A phenylalanine at the tail of the target, one residue short of the chain's end, offered a ring for a binder to close around. The target was a VRR-NUC domain-containing protein, and the binder a nanobody (VHH) of 119 residues. All structures and binding outcomes described here came from computation, not experiment. Numbering runs sequentially along each chain and follows no antibody scheme.

Target sequence: MALPGGKAISTVRINMAEPIIRESKVEKRCCEYAQGRGWWVSKFTAPGKKAVPDRVLIRGGIVLFIEFKRPGEEPTAQQYHRHKEMRKAGANVTWVDNFADFKNYIIAFE

Starting nanobody: QVQLVESGGGLVQPGGSLRLSCAASGFTFSDEWMYWVRQAPGKGPEWLSHMNPDGGAKKYTDSVKGRFTISRDNAKNTLYLQMNSLKPDDTAVYYCVALDERSGAKFYWGQGTQVTVSS

A model of the two together, with the target as the first chain:
Amino acid sequence: MALPGGKAISTVRINMAEPIIRESKVEKRCCEYAQGRGWWVSKFTAPGKKAVPDRVLIRGGIVLFIEFKRPGEEPTAQQYHRHKEMRKAGANVTWVDNFADFKNYIIAFE
Amino acid sequence: QVQLVESGGGLVQPGGSLRLSCAASGFTFSDEWMYWVRQAPGKGPEWLSHMNPDGGAKKYTDSVKGRFTISRDNAKNTLYLQMNSLKPDDTAVYYCVALDERSGAKFYWGQGTQVTVSS
């Protein structure tokens, strides 16, 4: 779709060849930062349990579970319930929608 | 509005004991992880201990393990730190810190209480 030497009136059709990326830019930046500080970072799943946090982070015997949201989003009611359940069982669980809060949180456990 | 008010600090001789209290208001205390943090003169904050909402999980940094005990009374919205076998190196301002679950990973700090361990 090249328009050399010509002005296109409407070439605004964007090919949707790439899949929709579910991982937010916040999550990617946070995970890369944590990895650079020596945290082991992985996606977290729990077969048979819905709404678990997105990631588990491990360093020096400390295990953190973190749900990542787009800026301005909050966890769903089901996620809040699951997080509360896991916290009562002794897990370090929280959520973030921005890098600054994430940075402050993981540093508190280093 | 979250408020955390520490008390129980003071001057104590090496080997002595103190019990710090933190009165909490403005959030559902029984739902939240709670933390003790201290800051000695000229040093950065040291995260000493934390515990989960029902008290079943507690963690301590190595420098205080075996000497300090974190506890909470959810009926009184109060967090405690029992400090035994105090050393001059324990001299610091001690802060009560909370996460507000609805705000995510945001920490709220009290004003602090001074602990001084000196002959």

That ring, Phe109, lay on a target helix with Asp101, Asn104, Tyr105 and Ala108, near a strand running from Val93 to Val96. At the start, the binder's Tyr35 and His50 rested against Phe109, while its CDR3 loop reached both helix and strand. Each mutant was compared with the parent sequence, meaning the best design up to that point.

Changing lysine 106 to histidine in CDR3 left the ranking about the same. The lysine had formed a salt bridge with the target's Asp101, which the shorter, mostly neutral histidine only grazed, although binder Ala105 now leaned on that aspartate. The salt bridge appeared dispensable in this setting, and the parent sequence was kept.

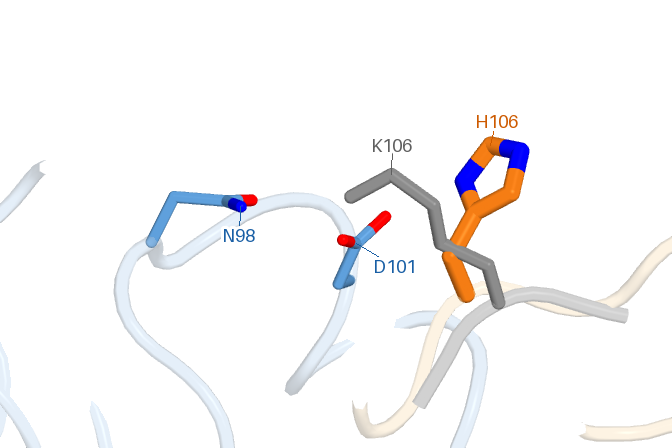
Lysine 106 to histidine near Asn98 and Asp101, with the old side chain in gray, the new one in orange and target residues in blue. The close-ups each come from a single predicted structure, whose polar contacts are dashed; only those that persist from model to model count as bonds in the text.

Glutamate 101 to isoleucine, together with alanine 105 to glycine, also made no appreciable difference to the calculation. In CDR3, Ile101 traded a salt bridge with the target's Arg87 for packing against Arg87 and Tyr80, and binder Glu32 took over the charge pairing. Gly105 lost the alanine's contacts with target Thr94 and Tyr105 but kept a backbone hydrogen bond to Trp95. Gains and losses may have cancelled, and neither substitution was retained.

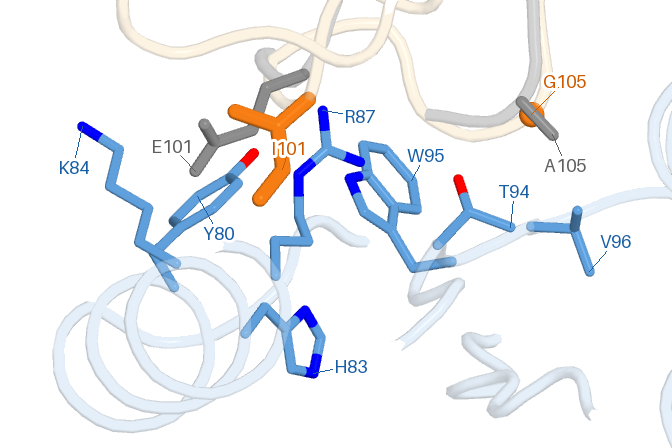
Glutamate 101 to isoleucine and alanine 105 to glycine, with target residues including Tyr80, Arg87, Thr94 and Trp95.

Tyrosine 35 to phenylalanine, in CDR1, was predicted to stabilize the complex greatly. The tyrosine had touched the target's Phe109, whereas the phenylalanine reached Ala108 as well. Around it, binder Leu99 joined the packing on Phe109, His50 hydrogen-bonded to the backbone of Ala108, and Trp33 to Asn92. Binder Glu101 left Arg87 and lay against the strand and Tyr105. A hydroxyl is costly to bury without a partner, so removing it probably let these nonpolar surfaces fit more closely. This mutant became the parent sequence.

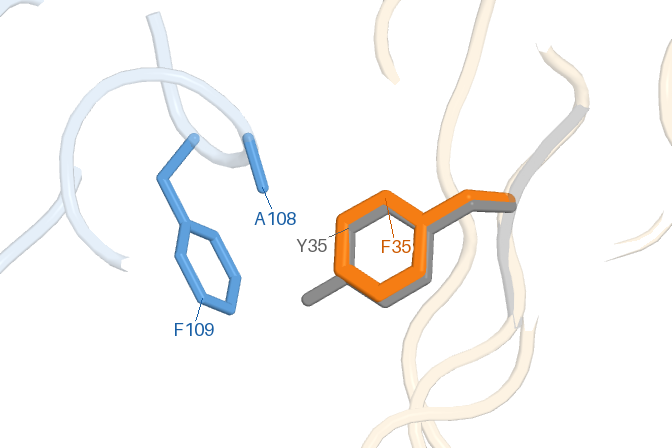
Tyrosine 35 to phenylalanine beside target Ala108 and Phe109, with the old binder laid onto the new pose.

With alanine 105 changed to histidine, the design ranked far worse. The small CDR3 alanine had nestled against the target's Thr94 and Tyr105. Histidine instead reached Trp95, Val96 and Asp101, adding hydrogen bonds, but the binder shifted and its Glu101 lost its hold on Asn92, Val93 and Thr94. The ring was probably too large for this spot, and its new contacts did not make up for the disturbance.

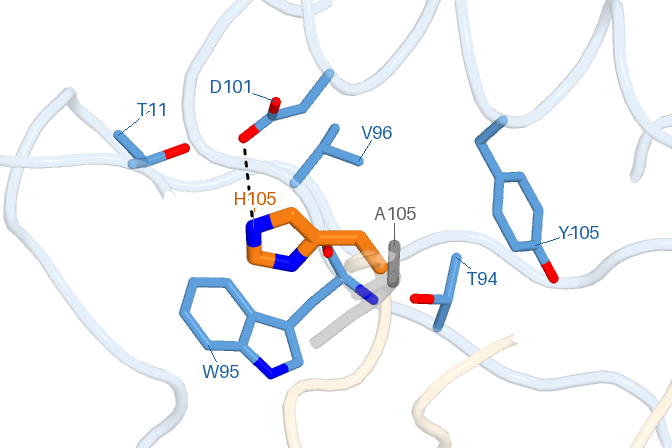
Alanine 105 to histidine near target Thr94, Trp95, Val96, Asp101 and Tyr105, with the old binder laid onto the new pose.

The calculation strongly disfavored a pair of CDR2 substitutions, histidine 50 to tryptophan and lysine 59 to phenylalanine. Trp50 still met the target's Phe109 but lacked the histidine's hydrogen bond to the backbone of Ala108. Phe59 could not replace the lysine's bond to the backbone of Glu110 and found no lasting partner. The binder moved, and its Phe35 came away from Ala108. Added bulk or lost hydrogen bonds could have been responsible, and the two substitutions could not be judged separately.

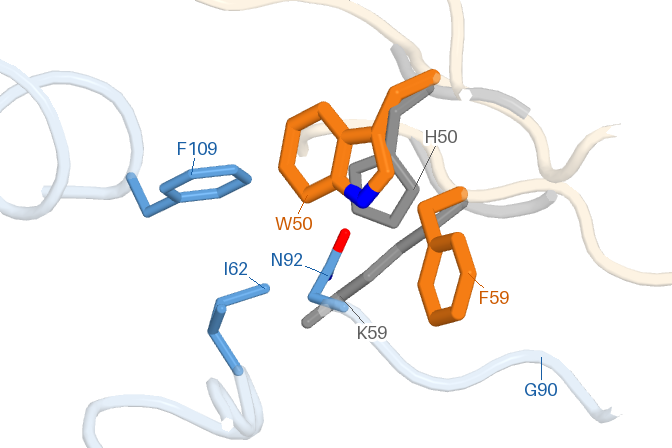
Histidine 50 to tryptophan and lysine 59 to phenylalanine near target Ile62, Asn92 and Phe109, with the old binder laid onto the new pose.

A mutant combining lysine 59 to tyrosine with phenylalanine 107 to methionine was expected to be a weaker binder. Tyr59 gave up the backbone bond to the target's Glu110 and settled against Ile62. In CDR3, Met107 kept the phenylalanine's contacts with Tyr105 and Ala108 but missed Asn104. Binder Glu101 also returned to Arg87, leaving Asn92 and Val93. A flexible methionine may cover a helix less well than a flat ring, though the change at 59 could equally have mattered.

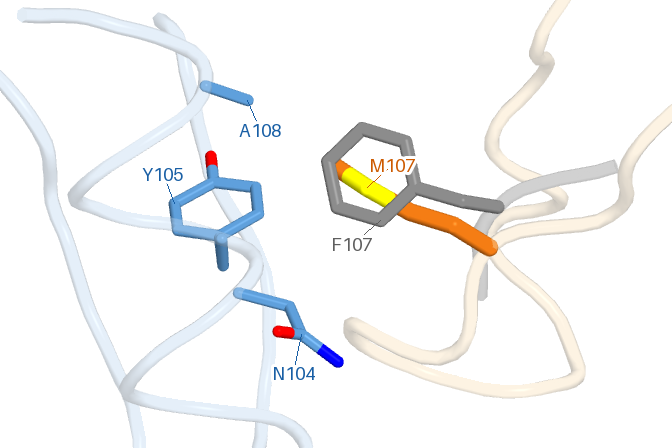
Phenylalanine 107 to methionine beside target Asn104, Tyr105 and Ala108.

Alanine 105 to glycine, this time alone, was predicted to destabilize the complex severely. Without the methyl group, packing against the target's Thr94 and Tyr105 disappeared, and the backbone bonded to Trp95 instead of Thr94. Binder Glu101 swung toward Arg87, and Leu99 lost Phe109. Glycine had been tolerated earlier, but alongside Ile101 and before Phe35 was introduced. In the newer arrangement, the methyl seemed to help seat the loop.

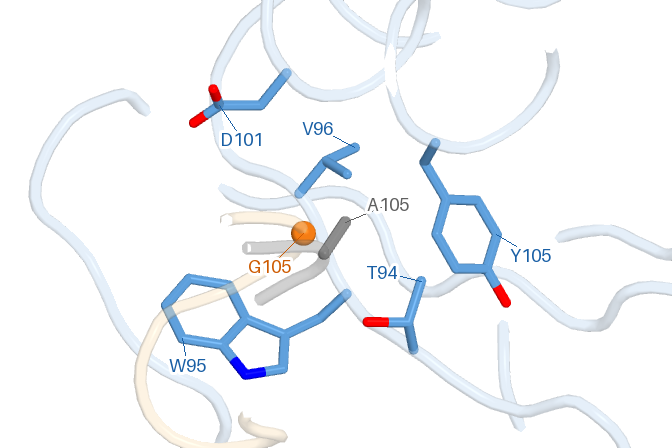
Alanine 105 to glycine near target Thr94, Trp95, Val96, Asp101 and Tyr105.

Next door in CDR3, glycine 104 to asparagine ranked much worse. The glycine had only brushed the target's Thr94, Trp95 and Asp101, while asparagine lay against Trp95 and hydrogen-bonded to Asp97. These gains did not explain the result. One possibility is that the loop needed a backbone shape that glycine adopts most easily.

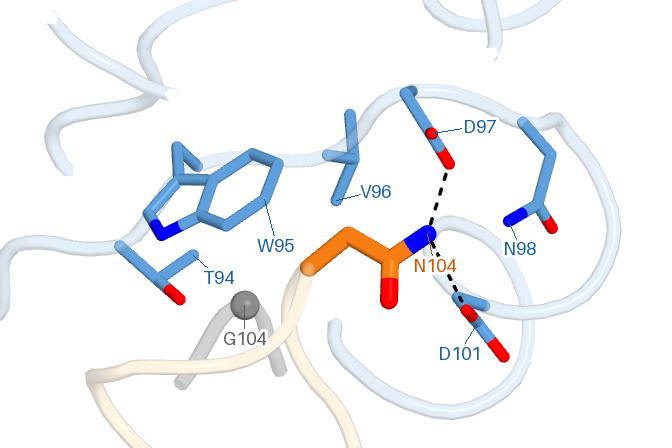
Glycine 104 to asparagine near target Thr94, Trp95, Asp97 and Asp101.

Leucine 99 to phenylalanine plus phenylalanine 107 to tyrosine, both in CDR3, was heavily disfavored by the calculation. Phe99 kept the target's Tyr105 but exchanged Phe109 for Ala108. Tyr107 held only Asn104, losing Tyr105 and Ala108, and the binder sat differently on the target. Enlarging two side chains over the same stretch of helix probably crowded it, although neither could be blamed individually.

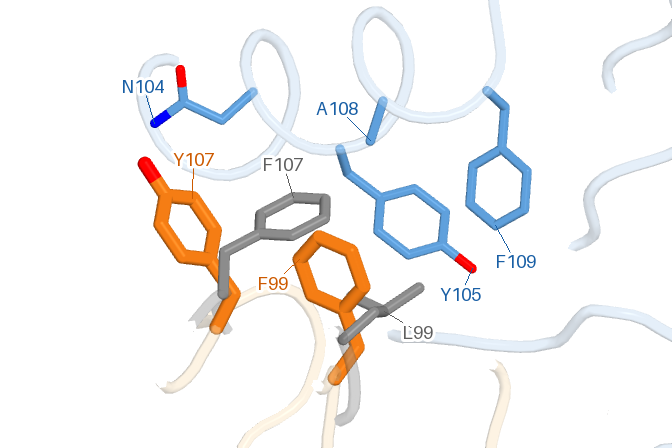
Leucine 99 to phenylalanine and phenylalanine 107 to tyrosine beside target Asn104, Tyr105, Ala108 and Phe109.

Shortening glutamate 101 to threonine gave a design expected to bind more weakly. The glutamate had stretched along the target's Asn92, Val93 and Thr94 and hydrogen-bonded to Tyr105. Threonine touched just Arg87 and Thr94, and new backbone bonds from binder Gly104 and Ala105 to the strand did not rescue it. A short, branched side chain apparently could not span the gap between strand and helix.

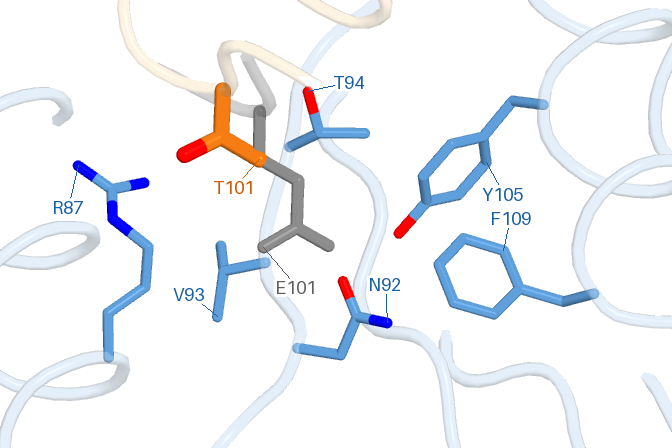
Glutamate 101 to threonine near target Arg87, Asn92, Val93, Thr94 and Tyr105.

Serine 103 to proline was predicted to be strongly destabilizing. At this CDR3 position both residues made only glancing contact with the target's Trp95, so direct contacts offered little explanation. The binder nevertheless shifted, and its His50 lost the bond to the backbone of Ala108. Proline restricts backbone rotation and may have forced an unsuitable loop shape.

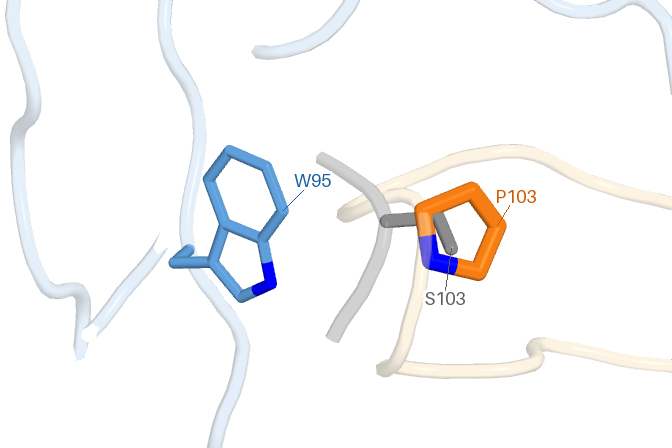
Serine 103 to proline beside target Trp95, with the old binder laid onto the new pose.

The mutant carrying alanine 105 to proline ranked worse than the parent sequence. Proline packed against the target's Val96, Asp101 and Tyr105, but the backbone bond to Thr94 vanished, as did the salt bridge from neighboring binder Lys106. Proline has no backbone NH to donate, which may account for part of the loss. Along with histidine and glycine, it suggested that this position suited a small side chain on an ordinary backbone.

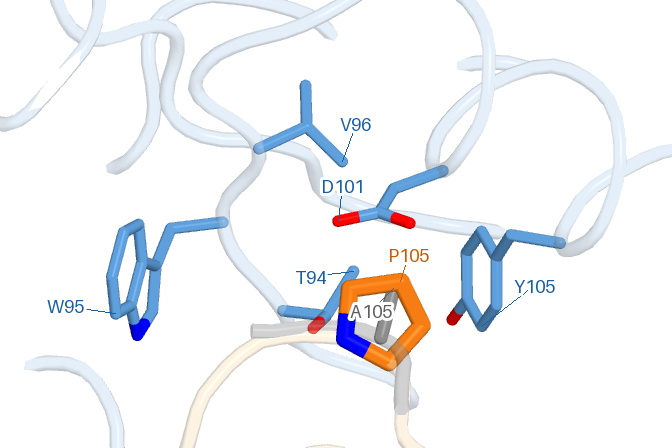
Alanine 105 to proline near target Thr94, Trp95, Val96, Asp101 and Tyr105.

Tryptophan 33 to valine, paired with glutamate 101 to glutamine, was favored by the calculation. In CDR1, Val33 gave up the tryptophan's contacts with the target's Asn92 but stayed on Phe109. Gln101 preserved the glutamate's contacts and added a hydrogen bond to the backbone of Val93, plausibly because an amide can donate to a carbonyl where a carboxylate cannot. Binder Lys59 gained packing on Ile62, while His50 lost its bond to Ala108. The credit could not be divided, and both substitutions entered the parent sequence.

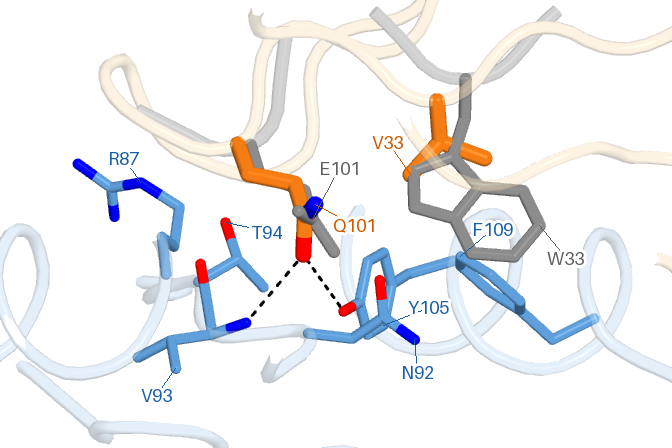
Tryptophan 33 to valine and glutamate 101 to glutamine near target Asn92, Val93, Thr94, Tyr105 and Phe109.

A much weaker binder was expected when phenylalanine 107 was changed to valine. The ring had covered the target's Asn104, Tyr105 and Ala108, whereas valine scarcely reached Asn104. With no other contacts changing, this was good evidence that the position needed a large side chain lying across the helix.

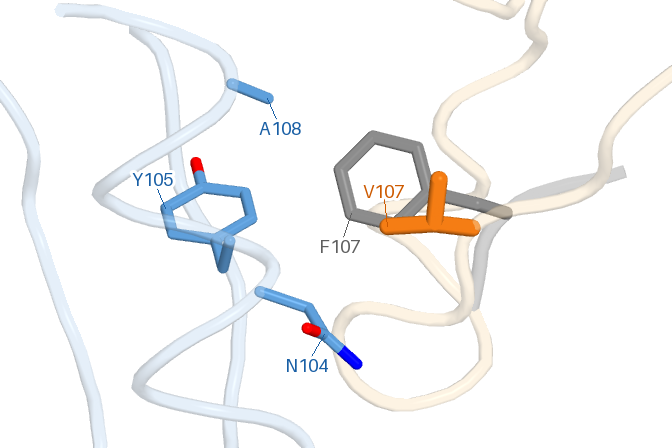
Phenylalanine 107 to valine beside target Asn104, Tyr105 and Ala108.

Phenylalanine 35 to proline, combined with glutamine 101 to histidine, ranked far below the parent sequence. Pro35 kept no stable contact where the ring had met the target's Ala108 and Phe109. His101 still bonded to the backbone of Val93 but turned toward Arg87 and away from Tyr105. The binder moved, and its Val33 and His50 also lost Phe109. The nonpolar cluster around that residue seemed to have come apart, though both substitutions may have contributed.

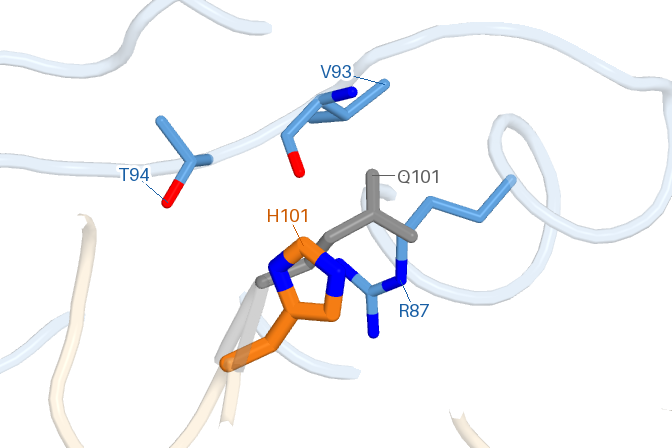
Glutamine 101 to histidine near target Arg87, Val93 and Thr94, with the old binder laid onto the new pose.

Trimming arginine 102 to alanine was predicted to stabilize the complex. Before and after, this CDR3 residue held the target's Trp95 through a backbone hydrogen bond, so the contacts did not explain the gain. Removing a long, positively charged side chain near the target's Arg87 may have eased repulsion. The substitution was carried into the parent sequence.

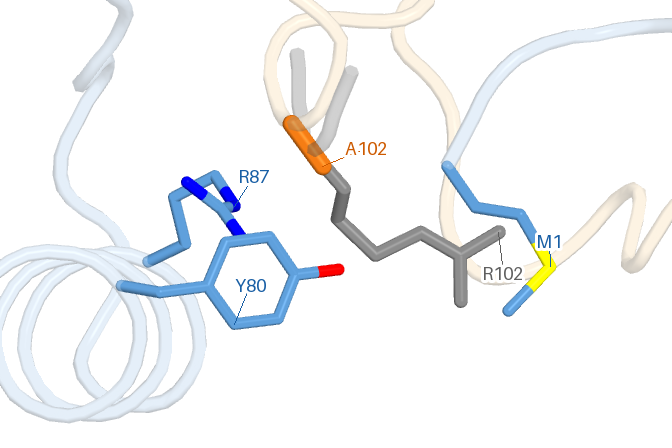
Arginine 102 to alanine near target Tyr80 and Arg87, with the old binder laid onto the new pose.

On its own, glutamine 101 to histidine was disfavored. Glutamine had hydrogen-bonded to the target's Asn92 and Tyr105 while lying along the strand. Histidine kept the bond to the Val93 backbone but lost those two and rested on Arg87. The binder shifted, and the backbone bond from its Ala102 moved from Trp95 to Tyr80. Like threonine, the ring seemed unable to link strand and helix as a longer, flexible side chain could.

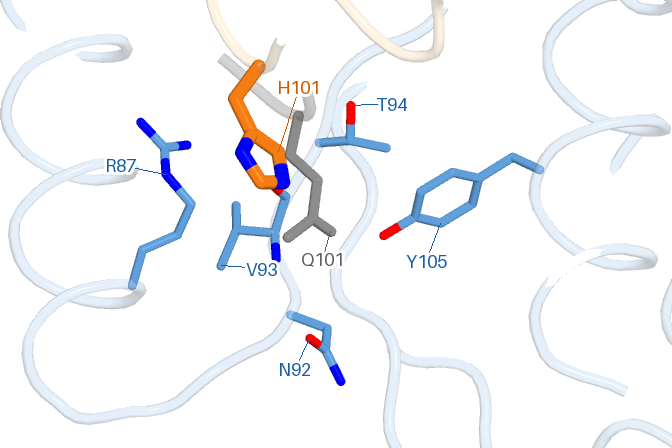
Glutamine 101 to histidine near target Arg87, Asn92, Val93, Thr94 and Tyr105.

The best design overall carried tryptophan 33 to valine, tyrosine 35 to phenylalanine, glutamate 101 to glutamine and arginine 102 to alanine. It ranked far better than the starting nanobody, and its interface was predicted with confidence.

Final nanobody: QVQLVESGGGLVQPGGSLRLSCAASGFTFSDEVMFWVRQAPGKGPEWLSHMNPDGGAKKYTDSVKGRFTISRDNAKNTLYLQMNSLKPDDTAVYYCVALDQASGAKFYWGQGTQVTVSS

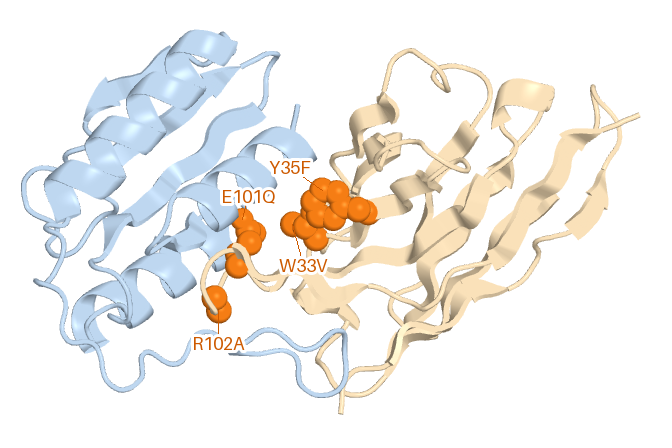
The whole final complex, with the target in pale blue, the binder in pale orange and side chains that differ from the start as orange spheres.

Against this target, the predictions favored a close, largely nonpolar fit over the helix bearing Tyr105, Ala108 and Phe109. On the binder, that meant phenylalanine rather than tyrosine at 35 and a broad ring at 107, supported by Val33, Trp47, His50 and Leu99. Along the target's strand, they favored a long polar side chain at binder position 101, with glutamine in the best design, and small residues at 102, 104 and 105. Ala102 and Ala105 bonded to the strand through their backbones, and Ala105 also supplied a well-placed methyl group.

The calculations disfavored proline at binder positions 103 and 105, a larger residue at 104, and either extra bulk or glycine at 105 once Phe35 was present. Shrinking 107 fared poorly too, as did the paired substitutions that put larger rings at 50 and 59 or at 99 and 107. Salt bridges to the target's Arg87 and Asp101 appeared to count for less than snug packing on the helix and a CDR3 loop well seated along the strand.